Side-chain changes in a helical minibinder against a Bacillales anti-anti-sigma factor

A binder for this site on the anti-anti-sigma factor from Bacillales had to solve a mixed chemical problem. The largely helical surface set isoleucines and a valine, which favor burial, among serines that need hydrogen-bond partners and several positively charged side chains. The starting design, a 64-residue minibinder, met it with two helices.

Target sequence: MSTEHKGDIWVIRIQGELTRNEEQPFFQVYPWLNQTEDTKYILFDMTGLQYINSAGISLLIRFVREAQQRQHSSFAFGVSPHYQKIFRIVGLTAYMELFPDEYSAMETLNARSSFEQ

Starting design: SSPEELEAELQAELRRLFEALLRAEEARERARRRGDSDVDDVESFIDKLEKMADKLFEKLLRIQ

A model of the two together, with the target as the first chain:
């Protein structure tokens, strides 16, 4: 799991598994713990996600709900069709908008950022 | 019942489990802030809900 800033977008790249074992590193490393940063958008790269279970989905929901309360909108790309369906069923997509790929996500979010300025 | 009805039932049950799971997570946070002695019971309940949800999750992936 790695992070990088691209302007006001905090990109979080997920590799491998997202389960209960990732709860502590997930919340300790992510931008909402650093409240002084001028981040508007959180963008998850899930192209490297190989496995997620109910604890991992719950972790995502809790994270994106907390981010929304702090005025950080959440987005993702690279989510498989099977996981997209599950994410919709459990209500995760109410807090995390899905894009088909990184290019479309970055193009859209950069346009939204320019408009708000 | 038909395969479509089975899938809809599993989806509805999974949605209900996640609603309960999120409420249980909120209860855990309230209990931690108050120092309530029942935090372990809430954590055990969350664990059970997660296991039930994982079983439904696997069933839904196999149907698709």
């Amino acid at each position: 799991m790695s992070t990088e800033h691209k302007g006001d977008i905090w990109v979080i790249r997920i590799q491998g598994e997202l389960t209960r074992n990732e709860e502590q590193p997930f919340f300790q490393v992510y931008p909402w713990l650093n409240q002084t940063e001028d981040t508007k958008y959180i963008l998850f790269d899930m192209t490297g996600l190989q496995y997620i279970n109910s604890a991992g989905i719950s972790l995502l929901i809790r994270f994106v709900r907390e981010a929304q309360q702090r005025q950080h909108s959440s987005f993702a790309f690279g989510v498989s069709p099977h996981y997209q369906k599950i994410f919709r069923i459990v209500g995760l997509t109410a807090y995390m908008e899905l894009f088909p790929d990184e290019y479309s996500a970055m193009e859209t979010l950069n346009a939204r950022s320019s408009f708000e300025q | 019942s038909s395969p479509e009805e089975l899938e809809a039932e599993l989806q509805a049950e999974l949605r209900r489990l996640f609603e309960a799971l999120l409420r249980a997570e909120e209860a855990r946070e309230r209990a931690r802030r108050r120092g309530d002695s029942d935090v372990d019971d809430v954590e055990s309940f969350i664990d059970k809900l997660e296991k039930m949800a994982d079983k439904l999750f696997e069933k839904l992936l196999r149907i698709q």

Every structure and binding outcome described here was computed, and none was measured. Each design was made from, and compared with, the best one so far, called the reference. Mutations always denote binder residues.

The first design carried p.Asp54Gln in helix 2, where the aspartate hydrogen-bonded to target Ser54, including its backbone. Scored against the target, the variant showed a large predicted loss in affinity. Glutamine kept this bonding, but binder Phe18 lost target Ile61 and binder Leu61 lost target His82. The longer, neutral side chain may have shifted how the helices sat, and it was not retained.

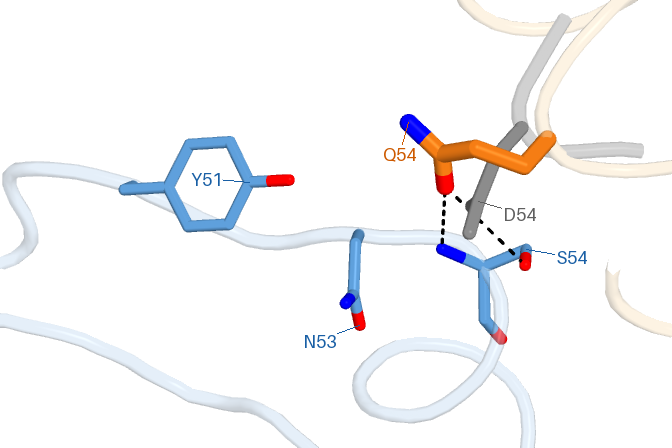
Mutation p.Asp54Gln near target Tyr51, Asn53 and Ser54, with the old side chain gray, the new one orange and target residues blue. Here and below, any dashes link polar atoms that lie close in one sampled model; the description keeps to bonds found in a majority of the models.

In p.Glu7Ser/p.Glu50Thr, two acidic residues were replaced. Glu7 in helix 1 had formed a salt bridge with target Lys85, while Glu50 in helix 2 had paired with target Arg20, made a backbone hydrogen bond with Ser54 and touched Ala55. Here the pair lowered predicted binding and was dropped. Ser7 had no steady contact, and Thr50 kept only target Ala55. Lost charge pairing was a plausible cause, although neither mutation was tested alone.

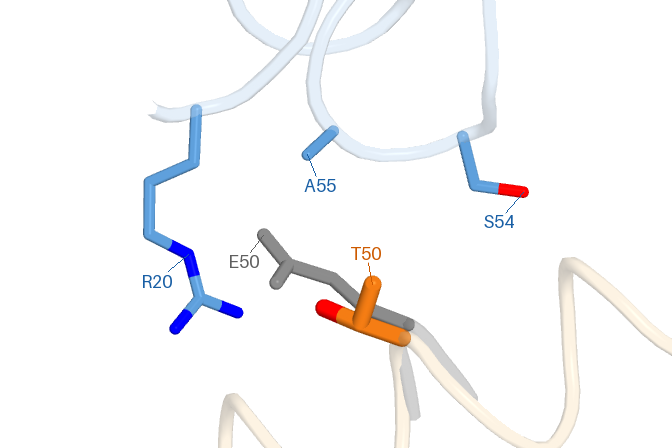
Mutation p.Glu50Thr with target Arg20, Ser54 and Ala55.

Mutation p.Phe18Ile removed a helix 1 ring that lay against target Ser54, Ile57, Ser58, Ile61 and Val90. Against the reference, it was predicted to win on binding and was carried forward. Isoleucine reached only target Ser54 and Val90; elsewhere, binder Leu61 gained target Tyr83 and binder Leu14 lost target Ile89. A smaller hydrophobic residue perhaps let the helices settle better, despite touching less itself.

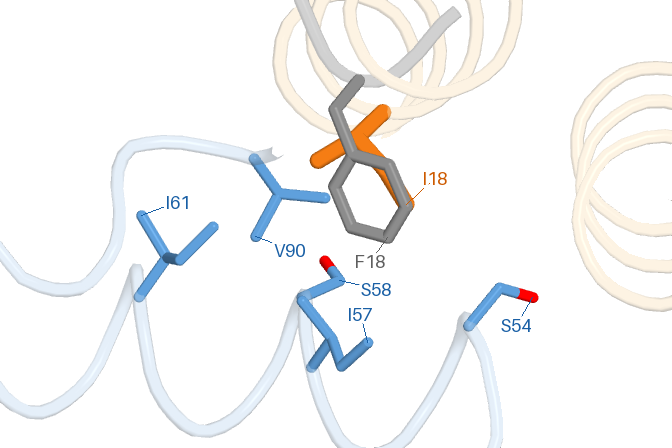
Mutation p.Phe18Ile with target Ser54, Ile57, Ser58, Ile61 and Val90.

The design p.Gln11Ser/p.Glu25Gln altered helix 1, where Gln11 rested on target Ile89, and Glu25 hydrogen-bonded to target Ser58 and lay along Arg62 in a salt bridge. This variant gave a predicted gain in affinity and became the reference. Ser11 still touched target Ile89, while Gln25 kept Ser58 and exchanged the salt bridge for a hydrogen bond to Arg62. A neutral amide thus seemed acceptable beside this arginine, but the gain could not be assigned to either mutation.

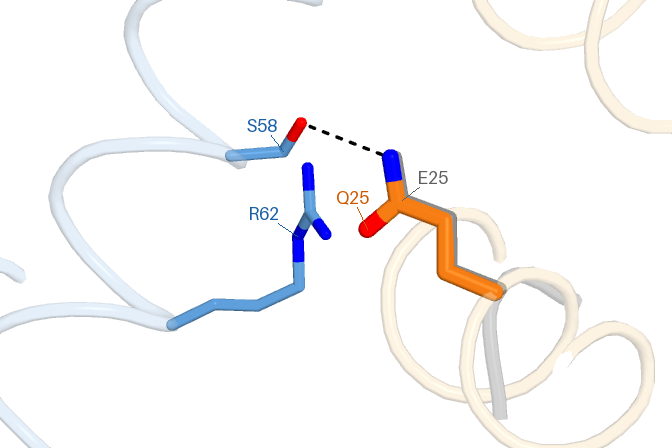
Mutation p.Glu25Gln with target Ser58 and Arg62.

Mutation p.Leu22Ser replaced a helix 1 leucine nestled against target Ser58, Ile61 and Arg62. The change weakened modelled binding and was discarded. Serine hydrogen-bonded to target Ser58 but left Ile61 and Arg62, while binder Ile18 picked up target Ile57. The new polar bonding probably did not repay the loss of nonpolar cover.

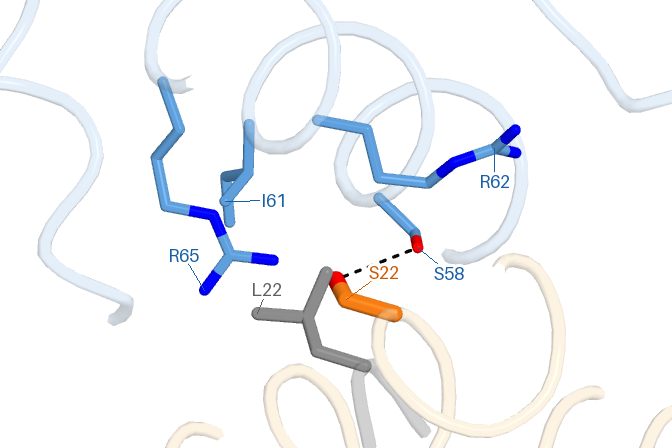
Mutation p.Leu22Ser with target Ser58, Ile61, Arg62 and Arg65.

In helix 2, p.Phe57Leu replaced a ring in contact with target Ile52, Asn53, Ile57, Tyr83 and Ile86. It was predicted to bind better than the reference and was adopted. Leucine kept target Asn53, Ile57 and Ile86 and gave up the others. As at binder position 18, a compact aliphatic group may have fitted more comfortably than a rigid ring, though the contacts alone did not explain the gain.

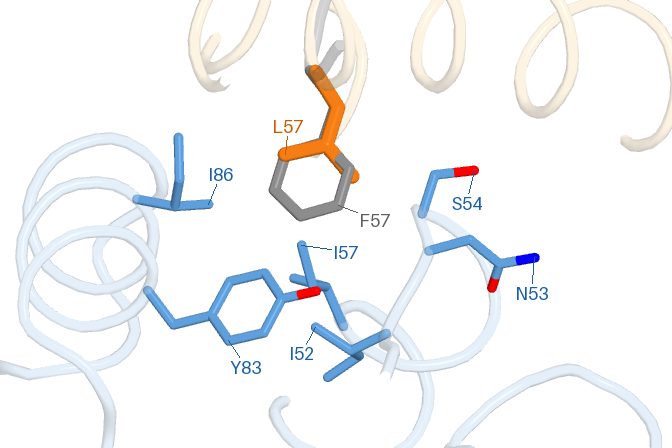
Mutation p.Phe57Leu with target Ile52, Asn53, Ser54, Ile57, Tyr83 and Ile86.

The design p.Leu21Tyr/p.Glu50Asp enlarged a helix 1 leucine lying over target Ser54 and Ser58, and shortened the glutamate that engaged target Arg20, Ser54 and Ala55. The computed result was a large loss in affinity, so the reference stood. Tyr21 lay against target Ala55 and Ser58, and Asp50 kept Arg20 and Ser54 but left Ala55. Binder Gln25 lost its hold on target Ser58 and Arg62. The bulky ring may have pried helix 1 away, although the shorter acid could also have contributed.

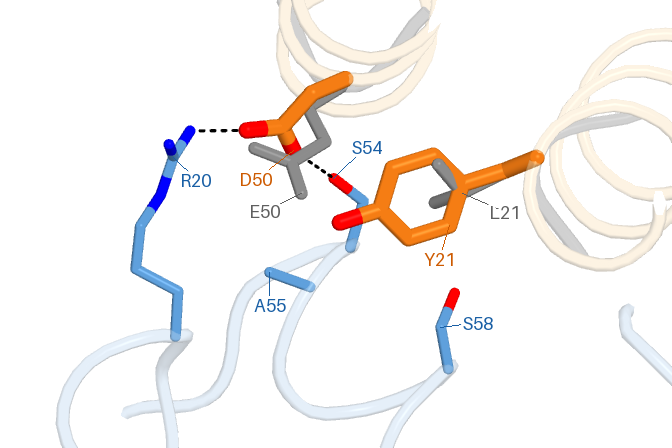
Mutations p.Leu21Tyr/p.Glu50Asp with target Arg20, Ser54, Ala55 and Ser58.

In p.Arg15Lys/p.Ala31Leu, both in helix 1, the original arginine hydrogen-bonded to the backbone of target Ile89, and the alanine had no steady target contact. Here predicted binding held about steady, and the reference was kept. Lys15 only grazed target Ile89, Leu31 remained out of contact, and binder Leu14 gained target Ile86. The arginine's hydrogen bond appeared dispensable, unless another change offset its loss.

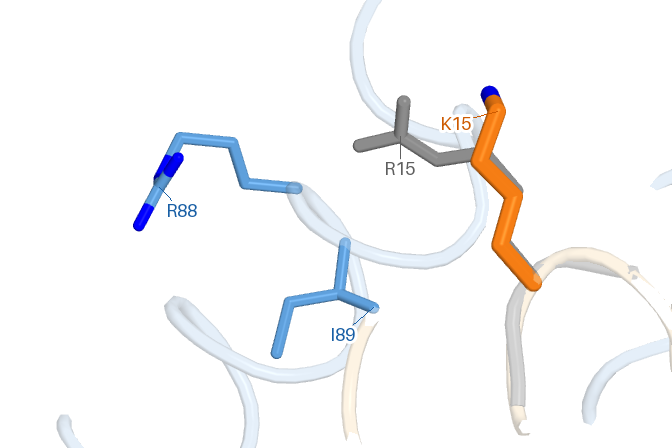
Mutation p.Arg15Lys with target Arg88 and Ile89.

Mutation p.Gln64Trp changed the binder's C-terminal loop residue, which hydrogen-bonded to target His82 and leaned on Lys85. The predictions put it roughly level with the reference, and it was not adopted. Tryptophan spread across target His82, Lys85, Ile86 and Ile89 without the hydrogen bond. Extra nonpolar contact at a potentially mobile chain end may merely have balanced that loss.

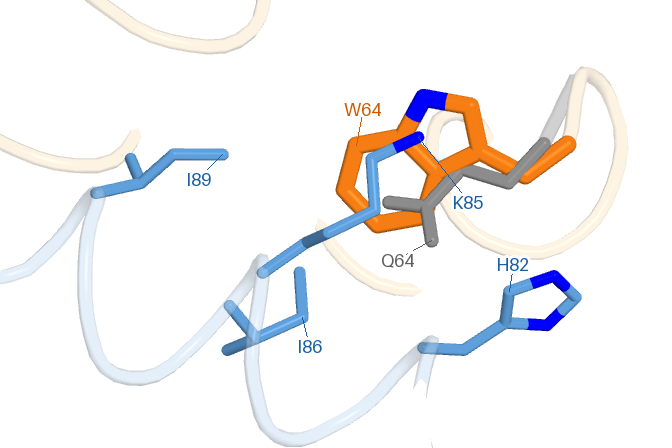
Mutation p.Gln64Trp with target His82, Lys85, Ile86 and Ile89.

Next, p.Arg15Lys alone replaced the arginine bonded to the backbone of target Ile89. The variant showed essentially no change in predicted affinity and was set aside. Lysine again made only marginal contact with that residue, suggesting that the hydrogen bond contributed little and that Leu31 had not been masking a penalty.

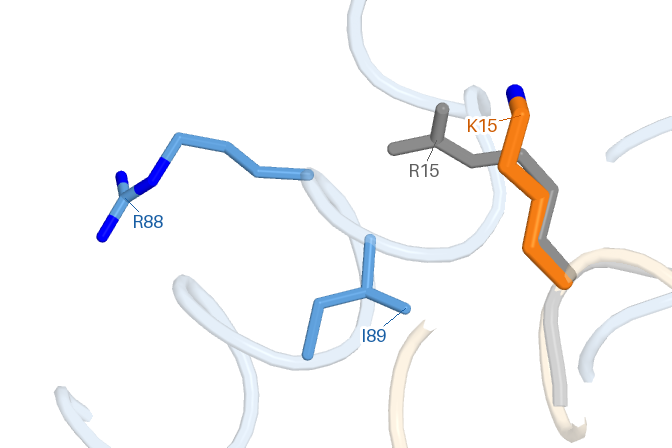
Mutation p.Arg15Lys beside target Arg88 and Ile89.

The design p.Leu21Arg/p.Leu61Val replaced the leucine over target Ser54 and Ser58 and a helix 2 leucine against target His82 and Tyr83. Together they sharply lowered predicted binding and were rejected. Arg21 touched target Ala55 and Ser58 but brought positive charge close to Arg20, while Val61 scarcely reached target His82. Binder Gln25 lost its hydrogen bonds to target Ser58 and Arg62, as it had with Tyr21. Crowding and repulsion at position 21 were plausible causes, but were not separated from the change at 61.

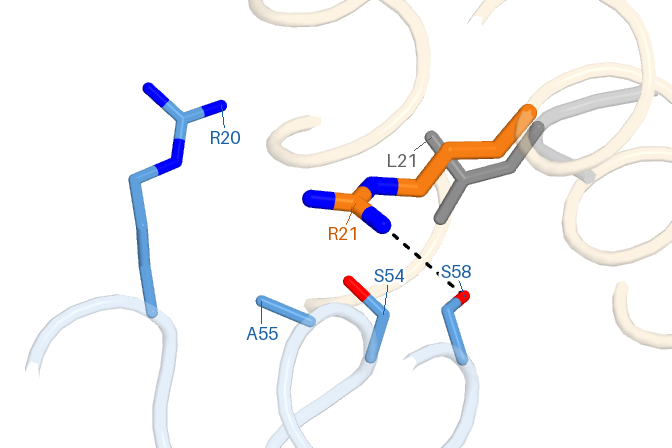
Mutation p.Leu21Arg with target Arg20, Ser54, Ala55 and Ser58.

In p.Arg15Lys/p.Asp47Glu, the arginine bonded to target Ile89 was changed along with a helix 2 aspartate salt-bridged to target Arg20. Against the reference, the modelled outcome was a near tie, and neither mutation was kept. Each new side chain only brushed its former partner. The salt bridge may have been expendable because binder Glu50 also paired with target Arg20.

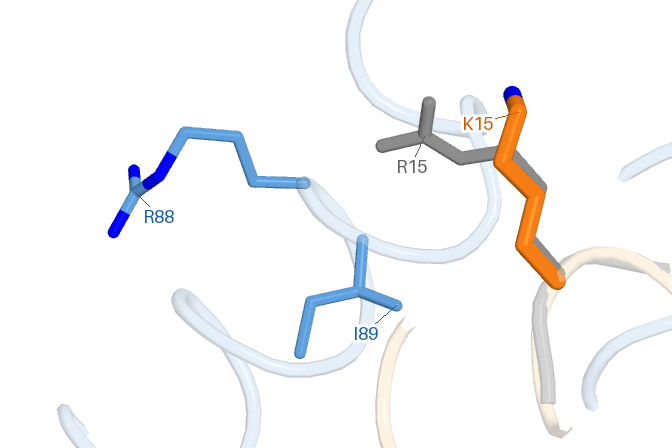
Mutation p.Arg15Lys shown with target Arg88 and Ile89.

Mutation p.Asp47Trp replaced the same partner of target Arg20 with a large aromatic residue. Predicted affinity was about unchanged, and the reference stayed. Tryptophan lay against the arginine, an arrangement that can offer cation–π attraction. Together with the glutamate result, this suggested a permissive position that did not need a salt bridge.

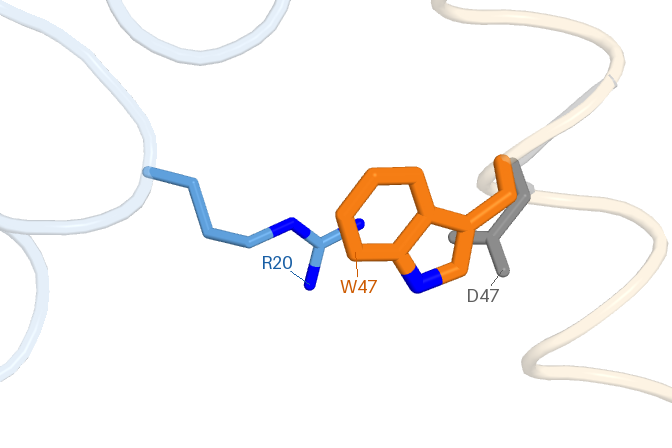
Mutation p.Asp47Trp with target Arg20.

Mutation p.Leu61Thr put a small polar residue in place of the leucine touching target His82 and Tyr83. Here computed binding stayed about the same, and the change was not carried forward. Threonine hydrogen-bonded to target His82, and binder Leu57 gained target Ser54, possibly compensating for lost packing. Tolerance of a valine-sized residue pointed toward Arg21 as the problem in p.Leu21Arg/p.Leu61Val, although valine could not make this hydrogen bond.

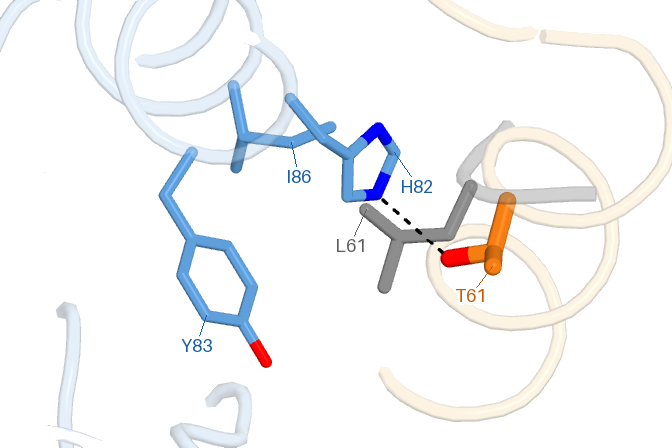
Mutation p.Leu61Thr with target His82, Tyr83 and Ile86.

Mutation p.Leu22Asp introduced an acid where leucine covered target Ser58, Ile61 and Arg62. It was predicted to lose to the reference on binding and was dropped. Aspartate formed a salt bridge with target Arg65 but gave up the leucine's contacts. As with serine, a new polar interaction apparently could not replace hydrophobic packing here.

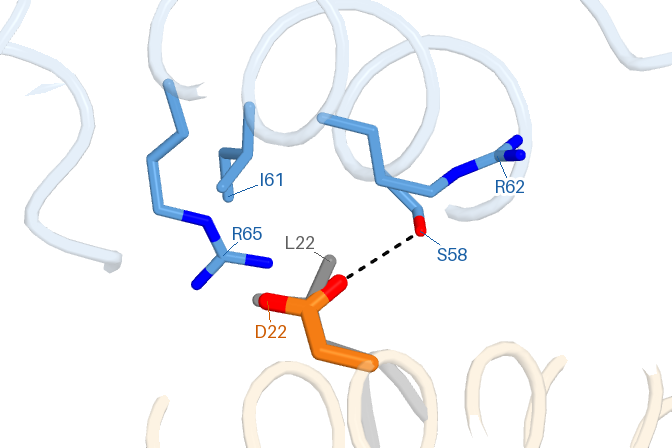
Mutation p.Leu22Asp with target Ser58, Ile61, Arg62 and Arg65.

Mutation p.Arg15Val removed the side chain that hydrogen-bonded to the backbone of target Ile89. The variant produced no clear change in predicted affinity and was not retained. Valine rested against target Ile89, while binder Ile18 lost target Val90. As the lysine variants had suggested, this position seemed to need neither the hydrogen bond nor, now, a positive charge.

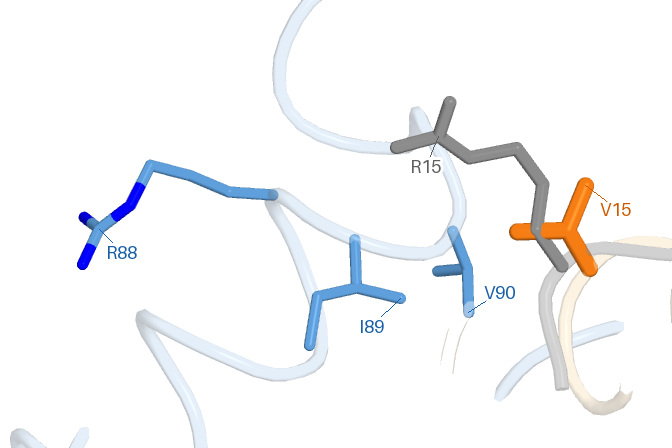
Mutation p.Arg15Val with target Arg88, Ile89 and Val90.

The best design overall carried p.Gln11Ser/p.Phe18Ile/p.Glu25Gln/p.Phe57Leu. It was predicted to bind far better than the starting design, and its interface was modelled with confidence.

Final design: SSPEELEAELSAELRRLIEALLRAQEARERARRRGDSDVDDVESFIDKLEKMADKLLEKLLRIQ

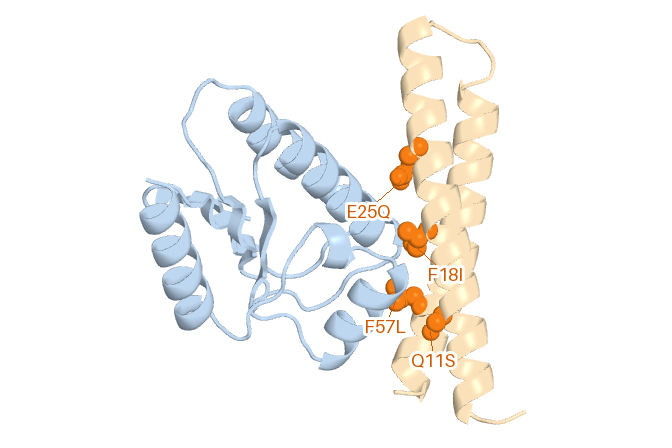
The whole final complex, with the target pale blue, the binder pale orange and side chains that differ from the start as orange spheres.

For this target, the predictions favored medium-sized aliphatic residues at the center of the binder's interface: Ile18 against target Ser54 and Val90, Leu57 against target Asn53, Ile57 and Ile86, and Leu22 against target Ser58, Ile61 and Arg62. Among polar contacts, they favored Asp54 bonded to target Ser54. Evidence from paired mutations only also supported binder Leu21, Ser11, Gln25 facing target Ser58 and Arg62, and Glu7 and Glu50 opposite target Lys85 and Arg20. Binder positions 15, 47, 61 and 64 tolerated varied chemistry without a predicted gain. The predictions argued against phenylalanine at 18 or 57, small polar or acidic residues at 22, glutamine at 54 and, less certainly, bulky or positively charged residues at 21.